# Antibody mutations against small ribosomal subunit protein uS10

The target is small ribosomal subunit protein uS10: MAGQKIRIRLKAYDHEAIDASARKIVETVTRTGARVVGPVPLPTEKNVYCVIRSPHKYKDSREHFEMRTHKRLIDILDPTPKTVDALMRIDLPASVDVNIQ

The starting antibody, with residues counted straight along each chain: VH: DVQLQESGPSLVKPSQTLSLTCSVTGDSITNNINSWIRKFPGNRLEYMGYVRGSGRTGYNPSLKSRISITRDTSKNQYYLDLNSVTTEDTATYYCANNPDLYWGQGTLVTVSA VL: DIVLTQSPATLSVTPGNSVSLSCRASQSIVLALHWYQQKSHESPRLLIKYATVRQSGIPSRFSGSGSGTDFTLSINSVETEDFGMYFCQQLSYNPSTFGGGTKLEIK

Predicted starting complex, target first:
């Protein structure tokens, strides 16, 4: 029996926003009777930046800034029309990037 | 009783920007995906793009360099701007939403010198 | 882009007979196929959403079936008010796309 699947990829710099968004998706989908796999955390992407702070110190003075991109994967199995309708109504914060396949 | 109503000019000159407004009553635009769709002469329909209540947008790649869709939640309105129009942009323009799938009555926009 | 191919382009029918209109997607879509009727000088009227769910207020002679790539709109016992254009739309993948339409006309 071949089932249909919707895959949702979330990305955000704010881990609280992405986890809240993932939870909202899972709760919404579960209420419609579809099965959910996840949210599965994917490897966090880190970008580290080095900025030299003061030119006048007698030893090196460097600061590092780090930006983390958190990622989550949610699979929705055997979605119903009710499931698709509910997903389309969810409007997530702009800070959370959403990719649906 | 949800209603969507398009408004704006019916005639636009080539190279100008086509600007339309969709006014929504009976529901908040924050509850739906707010879309623009056009119908060309010859009955071909093209989905142009959308805006959500948050301001999140998605555009048809064929239009992405020329299109902007924005909204004003306090007025319960959303807007289409299509830059650098040509006669090939002559069409009936509809606002529509999803997942409720209500449509406006449409407005014909002619692009002519 | 997902191409929706509607067939036939024109369908001539005597009122009272039943018809089936086809919409085929170039790749699998998940349930988010919608059927519209559009008469001259009117906006599209939603008939069937999510392939099979009849919209409130639509007569029971309209029904939708199919999944994946092959979808059908059926009209049992066509009435004179049913003549016009019929379009399918997928709204799952960006950009959303429409079929080229089927014209239902009196034979």
């Amino acid at each position: 029996m071949a089932g249909q699947k919707i895959r949702i990829r979330l990305k955000a710099y704010d881990h609280e926003a992405i986890d809240a968004s993932a939870r909202k998706i899972v709760e919404t989908v579960t209420r419609t009777g579809a099965r959910v796999v996840g949210p599965v955390p994917l490897p966090t992407e880190k970008n580290v930046y080095c900025v030299i702070r003061s030119p006048h110190k007698y030893k090196d003075s460097r600061e590092h800034f780090e930006m983390r991109t958190h990622k989550r994967l949610i699979d929705i199995l055997d979605p119903t029309p009710k499931t698709v309708d509910a997903l389309m109504r969810i409007d997530l914060p702009a800070s959370v990037d959403v990719n649906i396949q | 009783d949800v209603q969507l109503q398009e408004s704006g000019p019916s005639l636009v000159k080539p190279s100008q920007t086509l600007s339309l407004t969709c006014s929504v009553t009976g529901d908040s635009i924050t509850n739906n995906i707010n879309s623009w769709i056009r119908k060309f002469p010859g009955n071909r329909l093209e989905y142009m793009g959308y805006v959500r209540g948050s301001g999140r947008t998605g555009y048809n790649p064929s239009l992405k360099s020329r299109i902007s869709i924005t909204r004003d939640t306090s007025k319960n309105q959303y807007y289409l701007d299509l830059n650098s129009v040509t006669t090939e942009d002559t069409a009936t323009y509809y606002c529509a939403n999803n997942p409720d799938l209500y449509w406006g009555q449409g407005t014909l926009v002619t692009v002519s010198a | 882009d997902i191409v929706l191919t509607q067939s036939p382009a024109t369908l001539s029918v005597t009122p009272g007979n039943s018809v089936s209109l086809s919409c085929r997607a170039s790749q699998s879509i998940v349930l988010a196929l919608h059927w519209y009727q559009q008469k001259s000088h009117e906006s599209p009227r939603l008939l069937i959403k999510y392939a099979t769910v009849r919209q409130s207020g639509i007569p029971s002679r309209f029904s939708g079936s199919g999944s994946g790539t092959d979808f059908t709109l059926s009209i049992n016992s066509v009435e004179t008010e049913d003549f016009g254009m019929y379009f399918c739309q997928q709204l799952s993948y960006n950009p959303s796309t429409f079929g080229g339409g089927t014209k239902l006309e009196i034979k």

Every structure and every binding outcome described here is computed by a model; none has been measured.

## VH D100E with VL Y50H

The starting antibody is the first incumbent. In it, VH D100 forms a salt bridge with the target's R89, while VL Y50 packs against the target's P81, V84 and D85 and hydrogen-bonds to D85. Following D100E and Y50H together, how does the binder compare with the incumbent in its predicted binding to the target?

It is predicted to bind far worse, so the incumbent stays. The model finds no dependable placement for this candidate, which leaves no new contacts to read. D100E keeps the negative charge and adds length. Y50H puts a smaller, more polar ring beside P81 and V84, which may suit that surface less well. The pair cannot be separated, so neither mutation can be blamed alone.

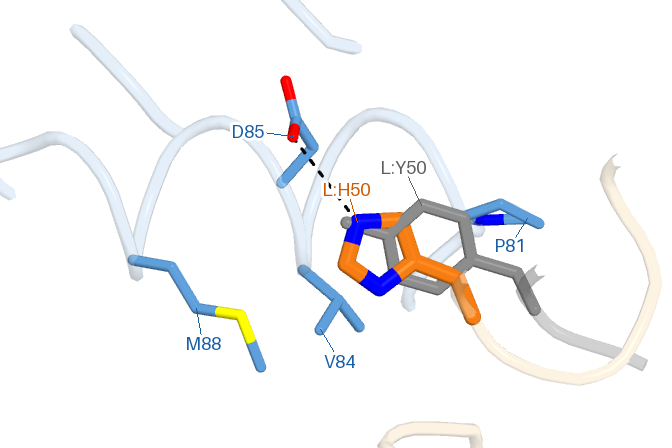
Close-up of VL Y50H, with the old side chain gray, the new one orange and target residues P81, V84, D85 and M88 blue. Dashes in these pictures mark polar contacts in a single prediction; the description keeps to bonds found in a majority of the models.

## VH N31E with VL L31Q

Both mutations fall at position 31, but on different chains. VH N31 only grazes the target's R89. VL L31 packs on the target's T80 and P81. Which better describes the candidate carrying N31E and L31Q: a stronger predicted binder than the incumbent, or a weaker one?

A much weaker one, by prediction, and the incumbent is unchanged. Again the model offers no trustworthy pose. A likely contributor is L31Q, which sets a polar side chain where an oily one had rested against a proline. The acid at VH 31 would sit near a basic target residue, so simple charge gives no reason for harm there. The two effects remain tangled.

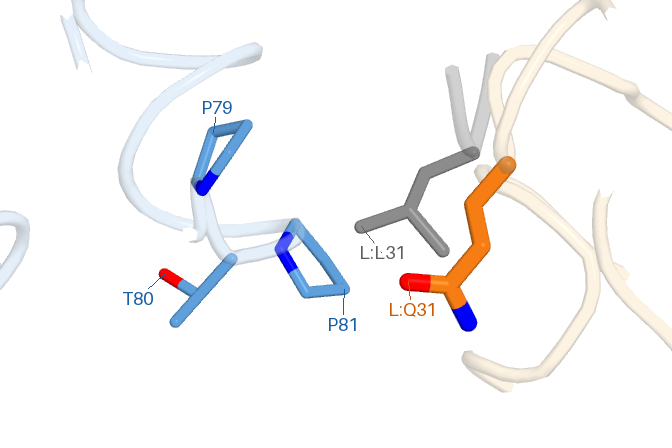
Close-up of VL L31Q laid onto the earlier design's pose, with target residues P79, T80 and P81.

## VH P99L with VL A32S

VH P99 sits in the third heavy-chain loop and packs on the target's D85, M88 and R89. VL A32, in the first light-chain loop, makes only slight contact with the target's V84. I am working through a panel of designs and would really appreciate your view: are P99L and A32S together predicted to make the binder stick better to the target?

Yes, predicted binding improves, and this candidate becomes the incumbent. VH L99 now packs on M88 and R89 but no longer on D85. VL S32 lightly touches V84 and M88. Elsewhere, VH R52 and R56 each gain a salt bridge with the target's D91, and R52 also hydrogen-bonds to the backbone of R89. In exchange, R56 gives up hydrogen bonds to the backbone of P93 and V96, and VH S54 loses its backbone hydrogen bond to D91. Leucine's larger oily side chain probably suits M88, though the gain belongs to the pair.

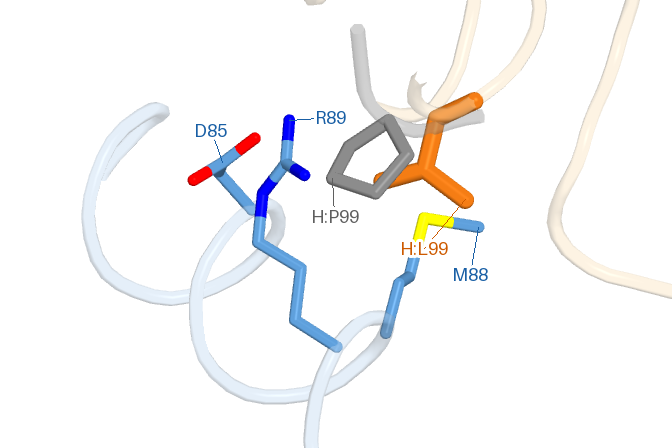
Close-up of VH P99L, with target residues D85, M88 and R89.

## VH R52E with VH S54D

Both residues lie in the second heavy-chain loop. R52 hydrogen-bonds to the backbone of the target's M88, R89 and I90, and it packs on D91 while forming a salt bridge with it. S54 hydrogen-bonds to the same D91. Is the combination of R52E and S54D likely to strengthen binding?

No, the prediction is a severe weakening, and the incumbent holds. No reliable pose emerges. The likely reason is charge: a positive side chain is gone and two negative ones arrive beside a target aspartate, where like charges should repel. How much each mutation contributes is unknown.

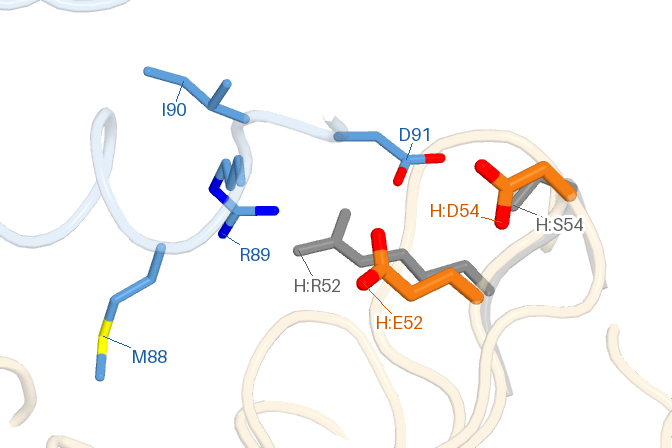
Close-up of VH R52E and S54D laid onto the earlier design's pose, with target residues M88, R89, I90 and D91.

## VH L101K with VL A51V

VH L101 just brushes the target's R89, and VL A51 has no steady contact with the target at all. Are L101K and A51V, taken together, likely to be harmful to binding?

No, they are predicted to be beneficial, and the candidate carrying both becomes the incumbent. Neither new residue has a steady target contact. Elsewhere, VL L31 now also packs on the target's P79, while VH R56 loses its salt bridge with D91. These small changes do not explain the improvement. An effect within the antibody itself is possible, but the contacts cannot show it, nor which mutation matters.

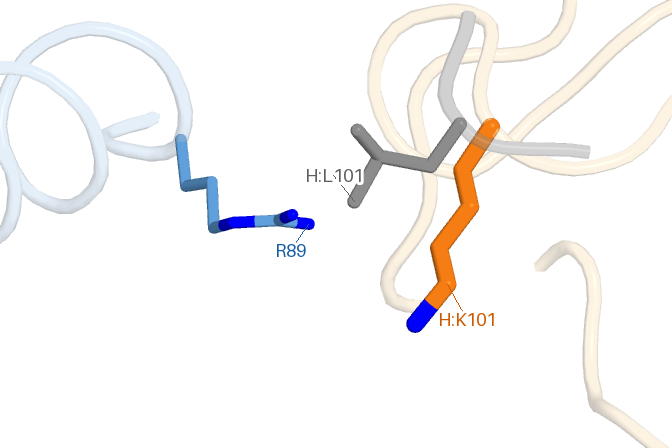
Close-up of VH L101K, with target residue R89.

## VH I33V with VL L91Y

VH I33 lightly touches the target's M88 and R89. VL L91, in the third light-chain loop, packs on M88. If I33V and L91Y went into the binder, would the modelled complex with the target be more or less stable?

Less stable, according to the prediction, so the incumbent remains. The pose shifts. VH V33 keeps only a slight touch on M88, and VL Y91 is reduced to the same. VH R56 gains a hydrogen bond to the backbone of V96, but VH R52 loses its salt bridge with D91. Both mutations alter side-chain size near M88, one trimming and the other enlarging, and that may disturb the fit. The trial does not say which matters more.

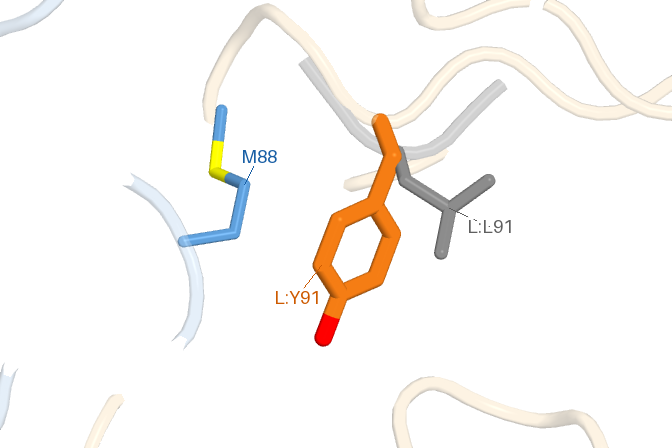
Close-up of VL L91Y, with target residue M88.

## VH R56N

This mutation comes alone. In the incumbent, VH R56 hydrogen-bonds to the backbone of the target's L92. Following R56N, how does the binder compare with the incumbent in its predicted binding to the target?

It is expected to bind about equally well, and the incumbent is kept. N56 still hydrogen-bonds to the backbone of L92 and adds a hydrogen bond to D91. Asparagine is shorter and uncharged, but it is polar, which probably lets it stand in for arginine here.

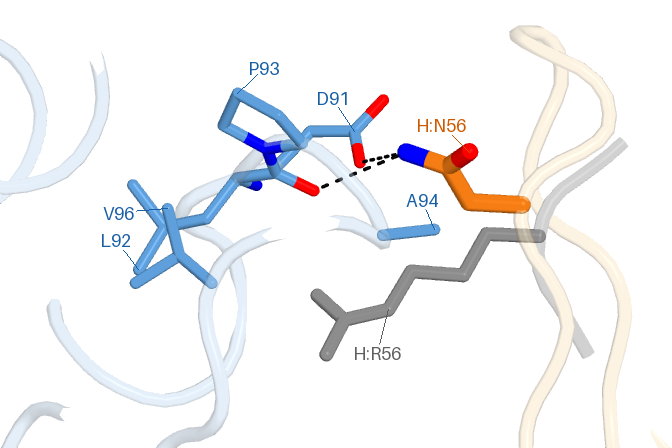
Close-up of VH R56N, with target residues D91, L92, P93, A94 and V96.

## VL L31P

Here VL L31 is changed on its own. It packs on the target's P79, T80, P81 and V84, a largely nonpolar patch. Which better describes the L31P candidate: a stronger predicted binder than the incumbent, or a weaker one?

A far weaker one, the model predicts, and the incumbent stands. No pose can be relied on. Proline is nonpolar too, so oiliness alone does not seem to be enough. It is smaller than leucine and stiffens the backbone, and either property could spoil the fit. With no partner mutation, the predicted loss belongs to this change.

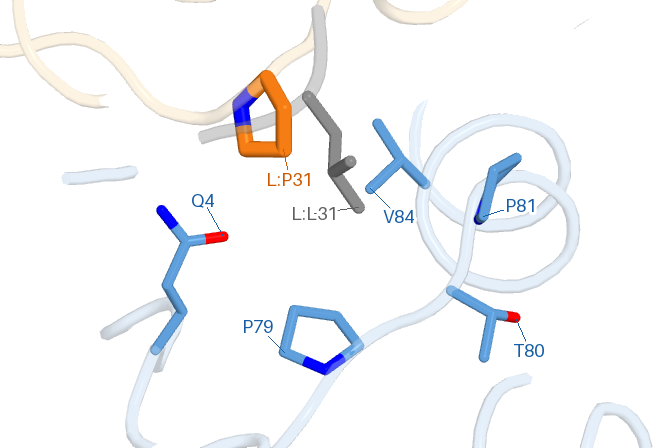
Close-up of VL L31P laid onto the earlier design's pose, with target residues Q4, P79, T80, P81 and V84.

## VH N98Y with VL S32I

VH N98 hydrogen-bonds to the target's R89. VL S32 makes faint contact with the target's V84 and M88. I am still weighing candidates and would value your view: do N98Y and S32I together make the binder stick better, as far as the model can tell?

No, binding is predicted to get worse, and the incumbent is retained. VH Y98 now packs on M88 instead of hydrogen-bonding to R89, and VL I32 packs on V84. There are gains elsewhere: VH D100 forms a salt bridge with R89, VH S54 makes a backbone hydrogen bond to D91, and VH R56 reaches the backbone of V96. VH R52, however, loses its salt bridge with D91 and its hydrogen bond to the backbone of R89. Two bulkier side chains may force a rearrangement that costs more than it returns, but the contacts do not settle the matter.

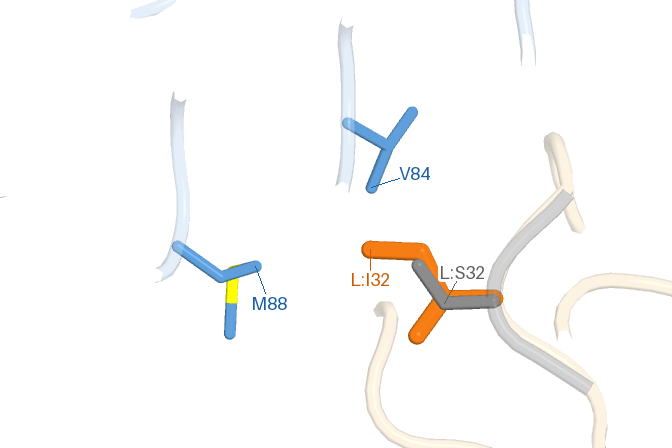
Close-up of VL S32I, with target residues V84 and M88.

## VH S54N with VH L99K

VH S54 hydrogen-bonds to the target's D91, and VH L99 packs on the target's M88 and R89. Is this pair, S54N and L99K, likely to strengthen binding?

No, it is predicted to weaken binding greatly, and the incumbent does not change. The model gives no usable pose. L99K is an understandable suspect, since it brings a positive charge close to the positively charged R89 and replaces an oily side chain beside M88. S54N is a milder, polar-for-polar change, but its share is not isolated.

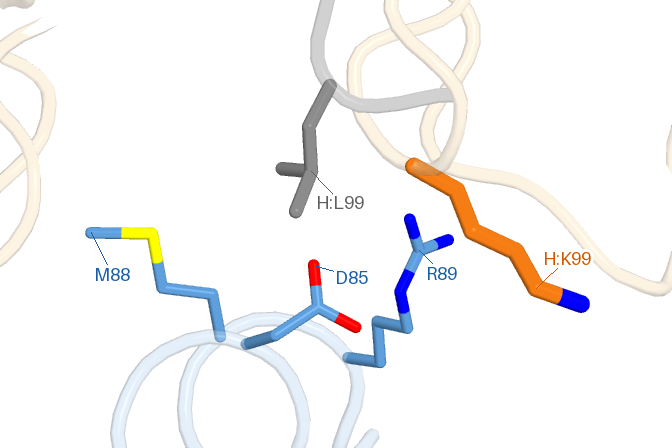
Close-up of VH L99K laid onto the earlier design's pose, with target residues D85, M88 and R89.

## VH R56P with VL Y50R

VH R56 hydrogen-bonds to the backbone of the target's L92. VL Y50 packs on P81, V84 and D85 and hydrogen-bonds to D85. Is the double mutation R56P and Y50R likely to be harmful to binding?

Yes, very harmful by prediction, and the incumbent stays in place. Once more, no pose is firm enough to read. Proline cannot offer the side-chain hydrogen bond that arginine makes, and it is rigid. Arginine at VL 50 could attract D85, yet it also puts a charge against P81 and V84. Either change, or both, may be responsible.

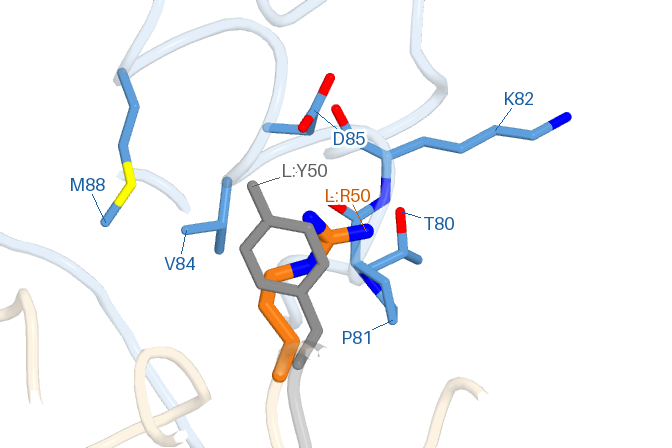
Close-up of VL Y50R laid onto the earlier design's pose, with target residues T80, P81, K82, V84, D85 and M88.

## VL P95L

VL P95 lies in the third light-chain loop and has no steady contact with the target. If P95L alone went into the binder, would the modelled complex be more or less stable?

More stable, the model predicts, and this candidate becomes the incumbent. L95 does not steadily touch the target either. The changes appear elsewhere: VH I33 packs on R89, and VH G53 and S54 each make a backbone hydrogen bond to D91. VH R52 loses its salt bridge with D91 and its hydrogen bond to the backbone of R89, and VL L31 no longer packs on P79. The predicted benefit belongs to P95L, but its cause is indirect. Perhaps a loop without that proline settles differently.

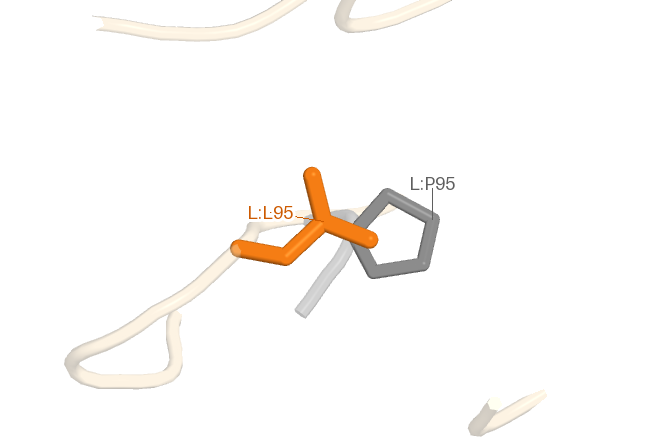
Close-up of VL P95L, where no target residue is close enough to be drawn.

## VL Y50L

VL Y50 still packs on the target's P81, V84 and D85 and hydrogen-bonds to D85. This time it changes alone. Following Y50L, how does the binder compare with the incumbent in its predicted binding?

The two are predicted to bind about equally, and the incumbent is kept. L50 packs on the same three target residues but lacks the hydrogen bond to D85. Nonpolar contact probably supplies much of what this position needs, with neither the aromatic ring nor that hydrogen bond appearing essential.

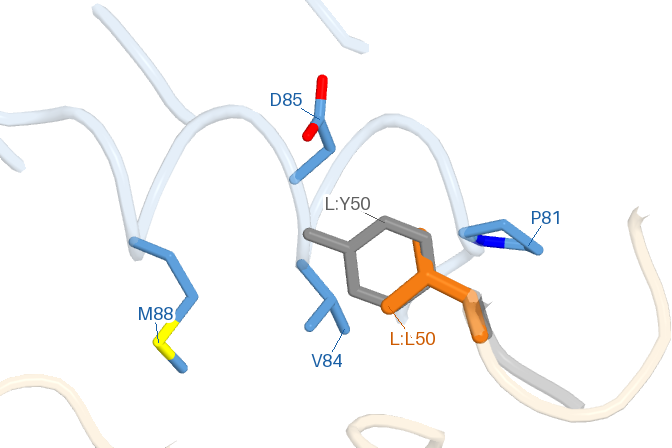
Close-up of VL Y50L, with target residues P81, V84, D85 and M88.

## VH S54H with VL Y93E

VH S54 hydrogen-bonds to the target's D91 through both its side chain and its backbone. VL Y93 packs on the target's M88, I90, V98 and I100 and hydrogen-bonds to the backbone of I90 and L92. Which better describes the candidate with S54H and Y93E: a stronger predicted binder than the incumbent, or a weaker one?

A far weaker one, by prediction, so the incumbent survives. VH H54 hydrogen-bonds to D91 and packs on it, but without the backbone hydrogen bond. VL E93 merely skims M88 and I100. VH I33 loses its packing on R89, VH G53 its hydrogen bond to D91, and VL L31 its packing on V84. A charged glutamate is a poor match for the oily cluster that tyrosine covers, which probably accounts for part of the loss, though S54H changed too.

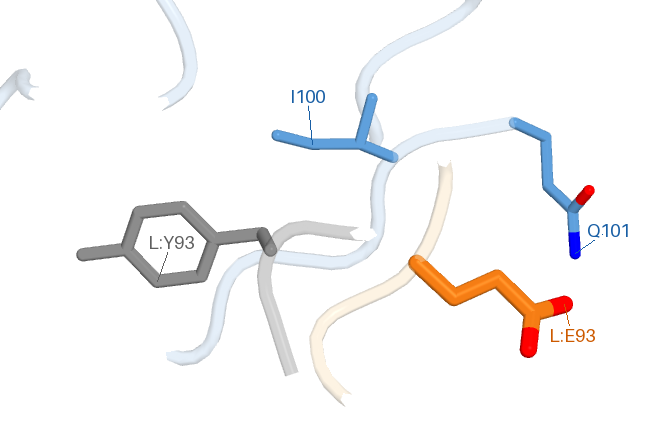
Close-up of VL Y93E, the old binder laid onto the new pose, with target residues I100 and Q101.

## VL Y50R with VL Y93R

Both tyrosines are on the light chain. Y50 packs on the target's P81, V84 and D85 and hydrogen-bonds to D85. Y93 covers M88, I90, V98 and I100 and hydrogen-bonds to the backbone of I90 and L92. Another candidate on which I would welcome your opinion: do Y50R and Y93R improve predicted binding?

No, they are predicted to make it far worse, and the incumbent remains. Yet R50 forms a salt bridge with D85 and packs on P81 and V84, while R93 packs on M88, I90 and I100 and hydrogen-bonds to the backbone of L87 and I90. VH N31, R52 and L99 even gain contacts, against losses at VH I33, G53 and R56. Contact counting would not foresee this result. One plausible cost is placing a charged side chain against the oily surface that Y93 covers.

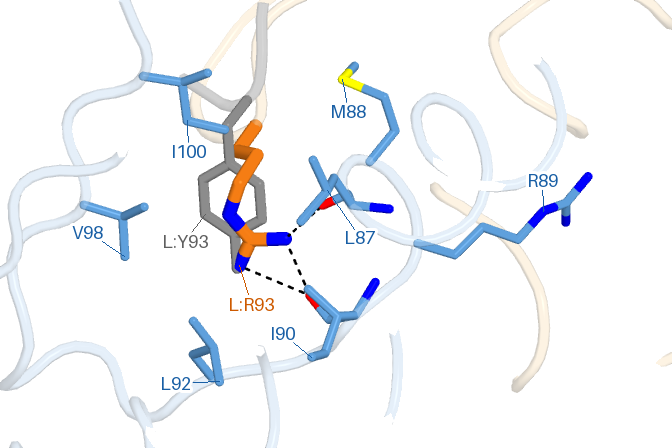
Close-up of VL Y93R, with target residues L87, M88, R89, I90, L92, V98 and I100.

## VH N98S with VL T52S

VH N98 hydrogen-bonds to the target's R89, whereas VL T52 has no steady target contact. Is the pairing of N98S and T52S likely to strengthen binding?

No, it is probably neutral in the model's view, and the incumbent is unchanged. VH S98 only lightly touches R89, and VL S52 still makes no steady contact. Serine is small and polar like asparagine, so it may simply be tolerated. The hydrogen bond to R89 does not look decisive, unless T52S offsets its loss.

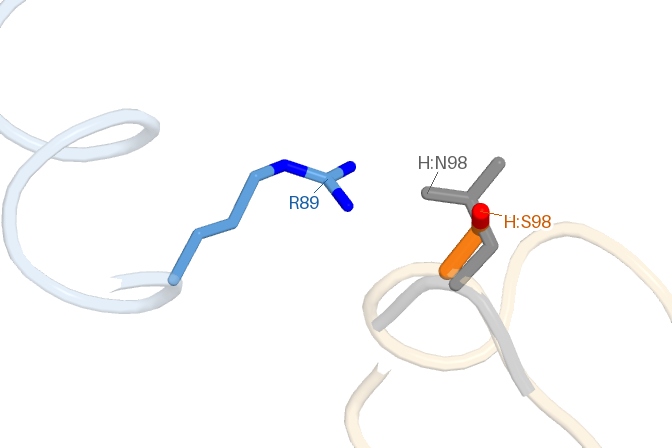
Close-up of VH N98S, with target residue R89.

## VL S32A

VL S32 has only slight contact with the target's V84 and M88. Is S32A, made alone, likely to be harmful to binding?

No, it is predicted to be neutral, and the incumbent is kept. A32 has the same light contact with V84 and M88. Both side chains are small, and the serine's hydroxyl does not seem to matter here.

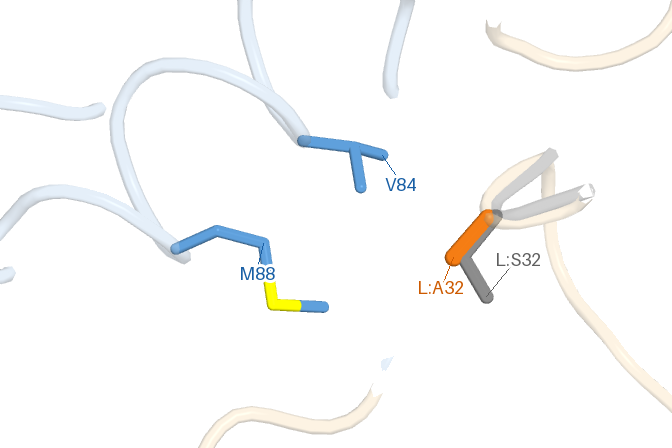
Close-up of VL S32A, with target residues V84 and M88.

## The final design

The overall best is the incumbent carrying VH P99L and L101K with VL A32S, A51V and P95L. It is predicted to bind far better than the starting antibody.

The final design, VH and VL: VH: DVQLQESGPSLVKPSQTLSLTCSVTGDSITNNINSWIRKFPGNRLEYMGYVRGSGRTGYNPSLKSRISITRDTSKNQYYLDLNSVTTEDTATYYCANNLDKYWGQGTLVTVSA VL: DIVLTQSPATLSVTPGNSVSLSCRASQSIVLSLHWYQQKSHESPRLLIKYVTVRQSGIPSRFSGSGSGTDFTLSINSVETEDFGMYFCQQLSYNLSTFGGGTKLEIK

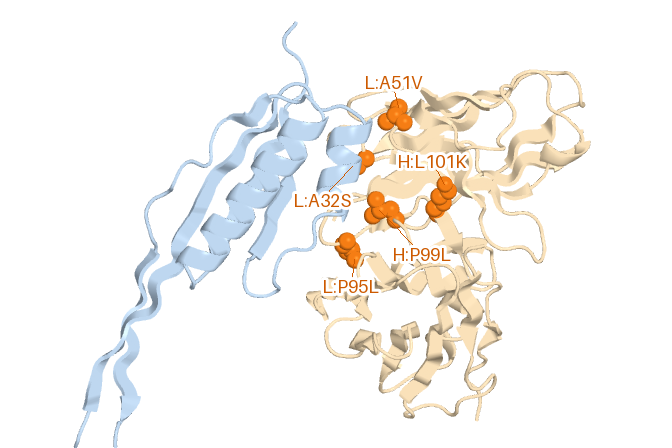
The whole final complex, with the target pale blue, the binder pale orange and the side chains that differ from the start shown as orange spheres.

## What this target wants from a binder

The predictions favor a binder that matches oily surface with oily or aromatic side chains and meets the acidic D91 with hydrogen bonds or positive charge.

On VH, R52 reaches the backbone of M88 and I90 and packs on D91; acids at 52 and 54 are best avoided together. Position 54 hydrogen-bonds to D91, but its replacements were all tested in pairs, so serine's own worth is unproven. Position 56 accepts arginine or asparagine, while proline is doubtful. Position 99 favors leucine against M88 and R89, and lysine looks risky. Position 98 suits a small polar residue better than tyrosine, though only paired trials say so.

On VL, position 31 wants leucine against T80, P81 and V84; proline alone is predicted to be very damaging, and glutamine came in a failing pair. Position 50 takes tyrosine or leucine, while histidine and arginine appeared only in failing pairs. Position 93 favors tyrosine over M88, I90, V98 and I100, with glutamate and arginine both suspect. Position 32 is content with serine or alanine.

Two cautions remain. New contacts do not guarantee stronger predicted binding, as the paired arginines at VL 50 and 93 show. And residues with no steady target contact can still matter, as VL P95L shows.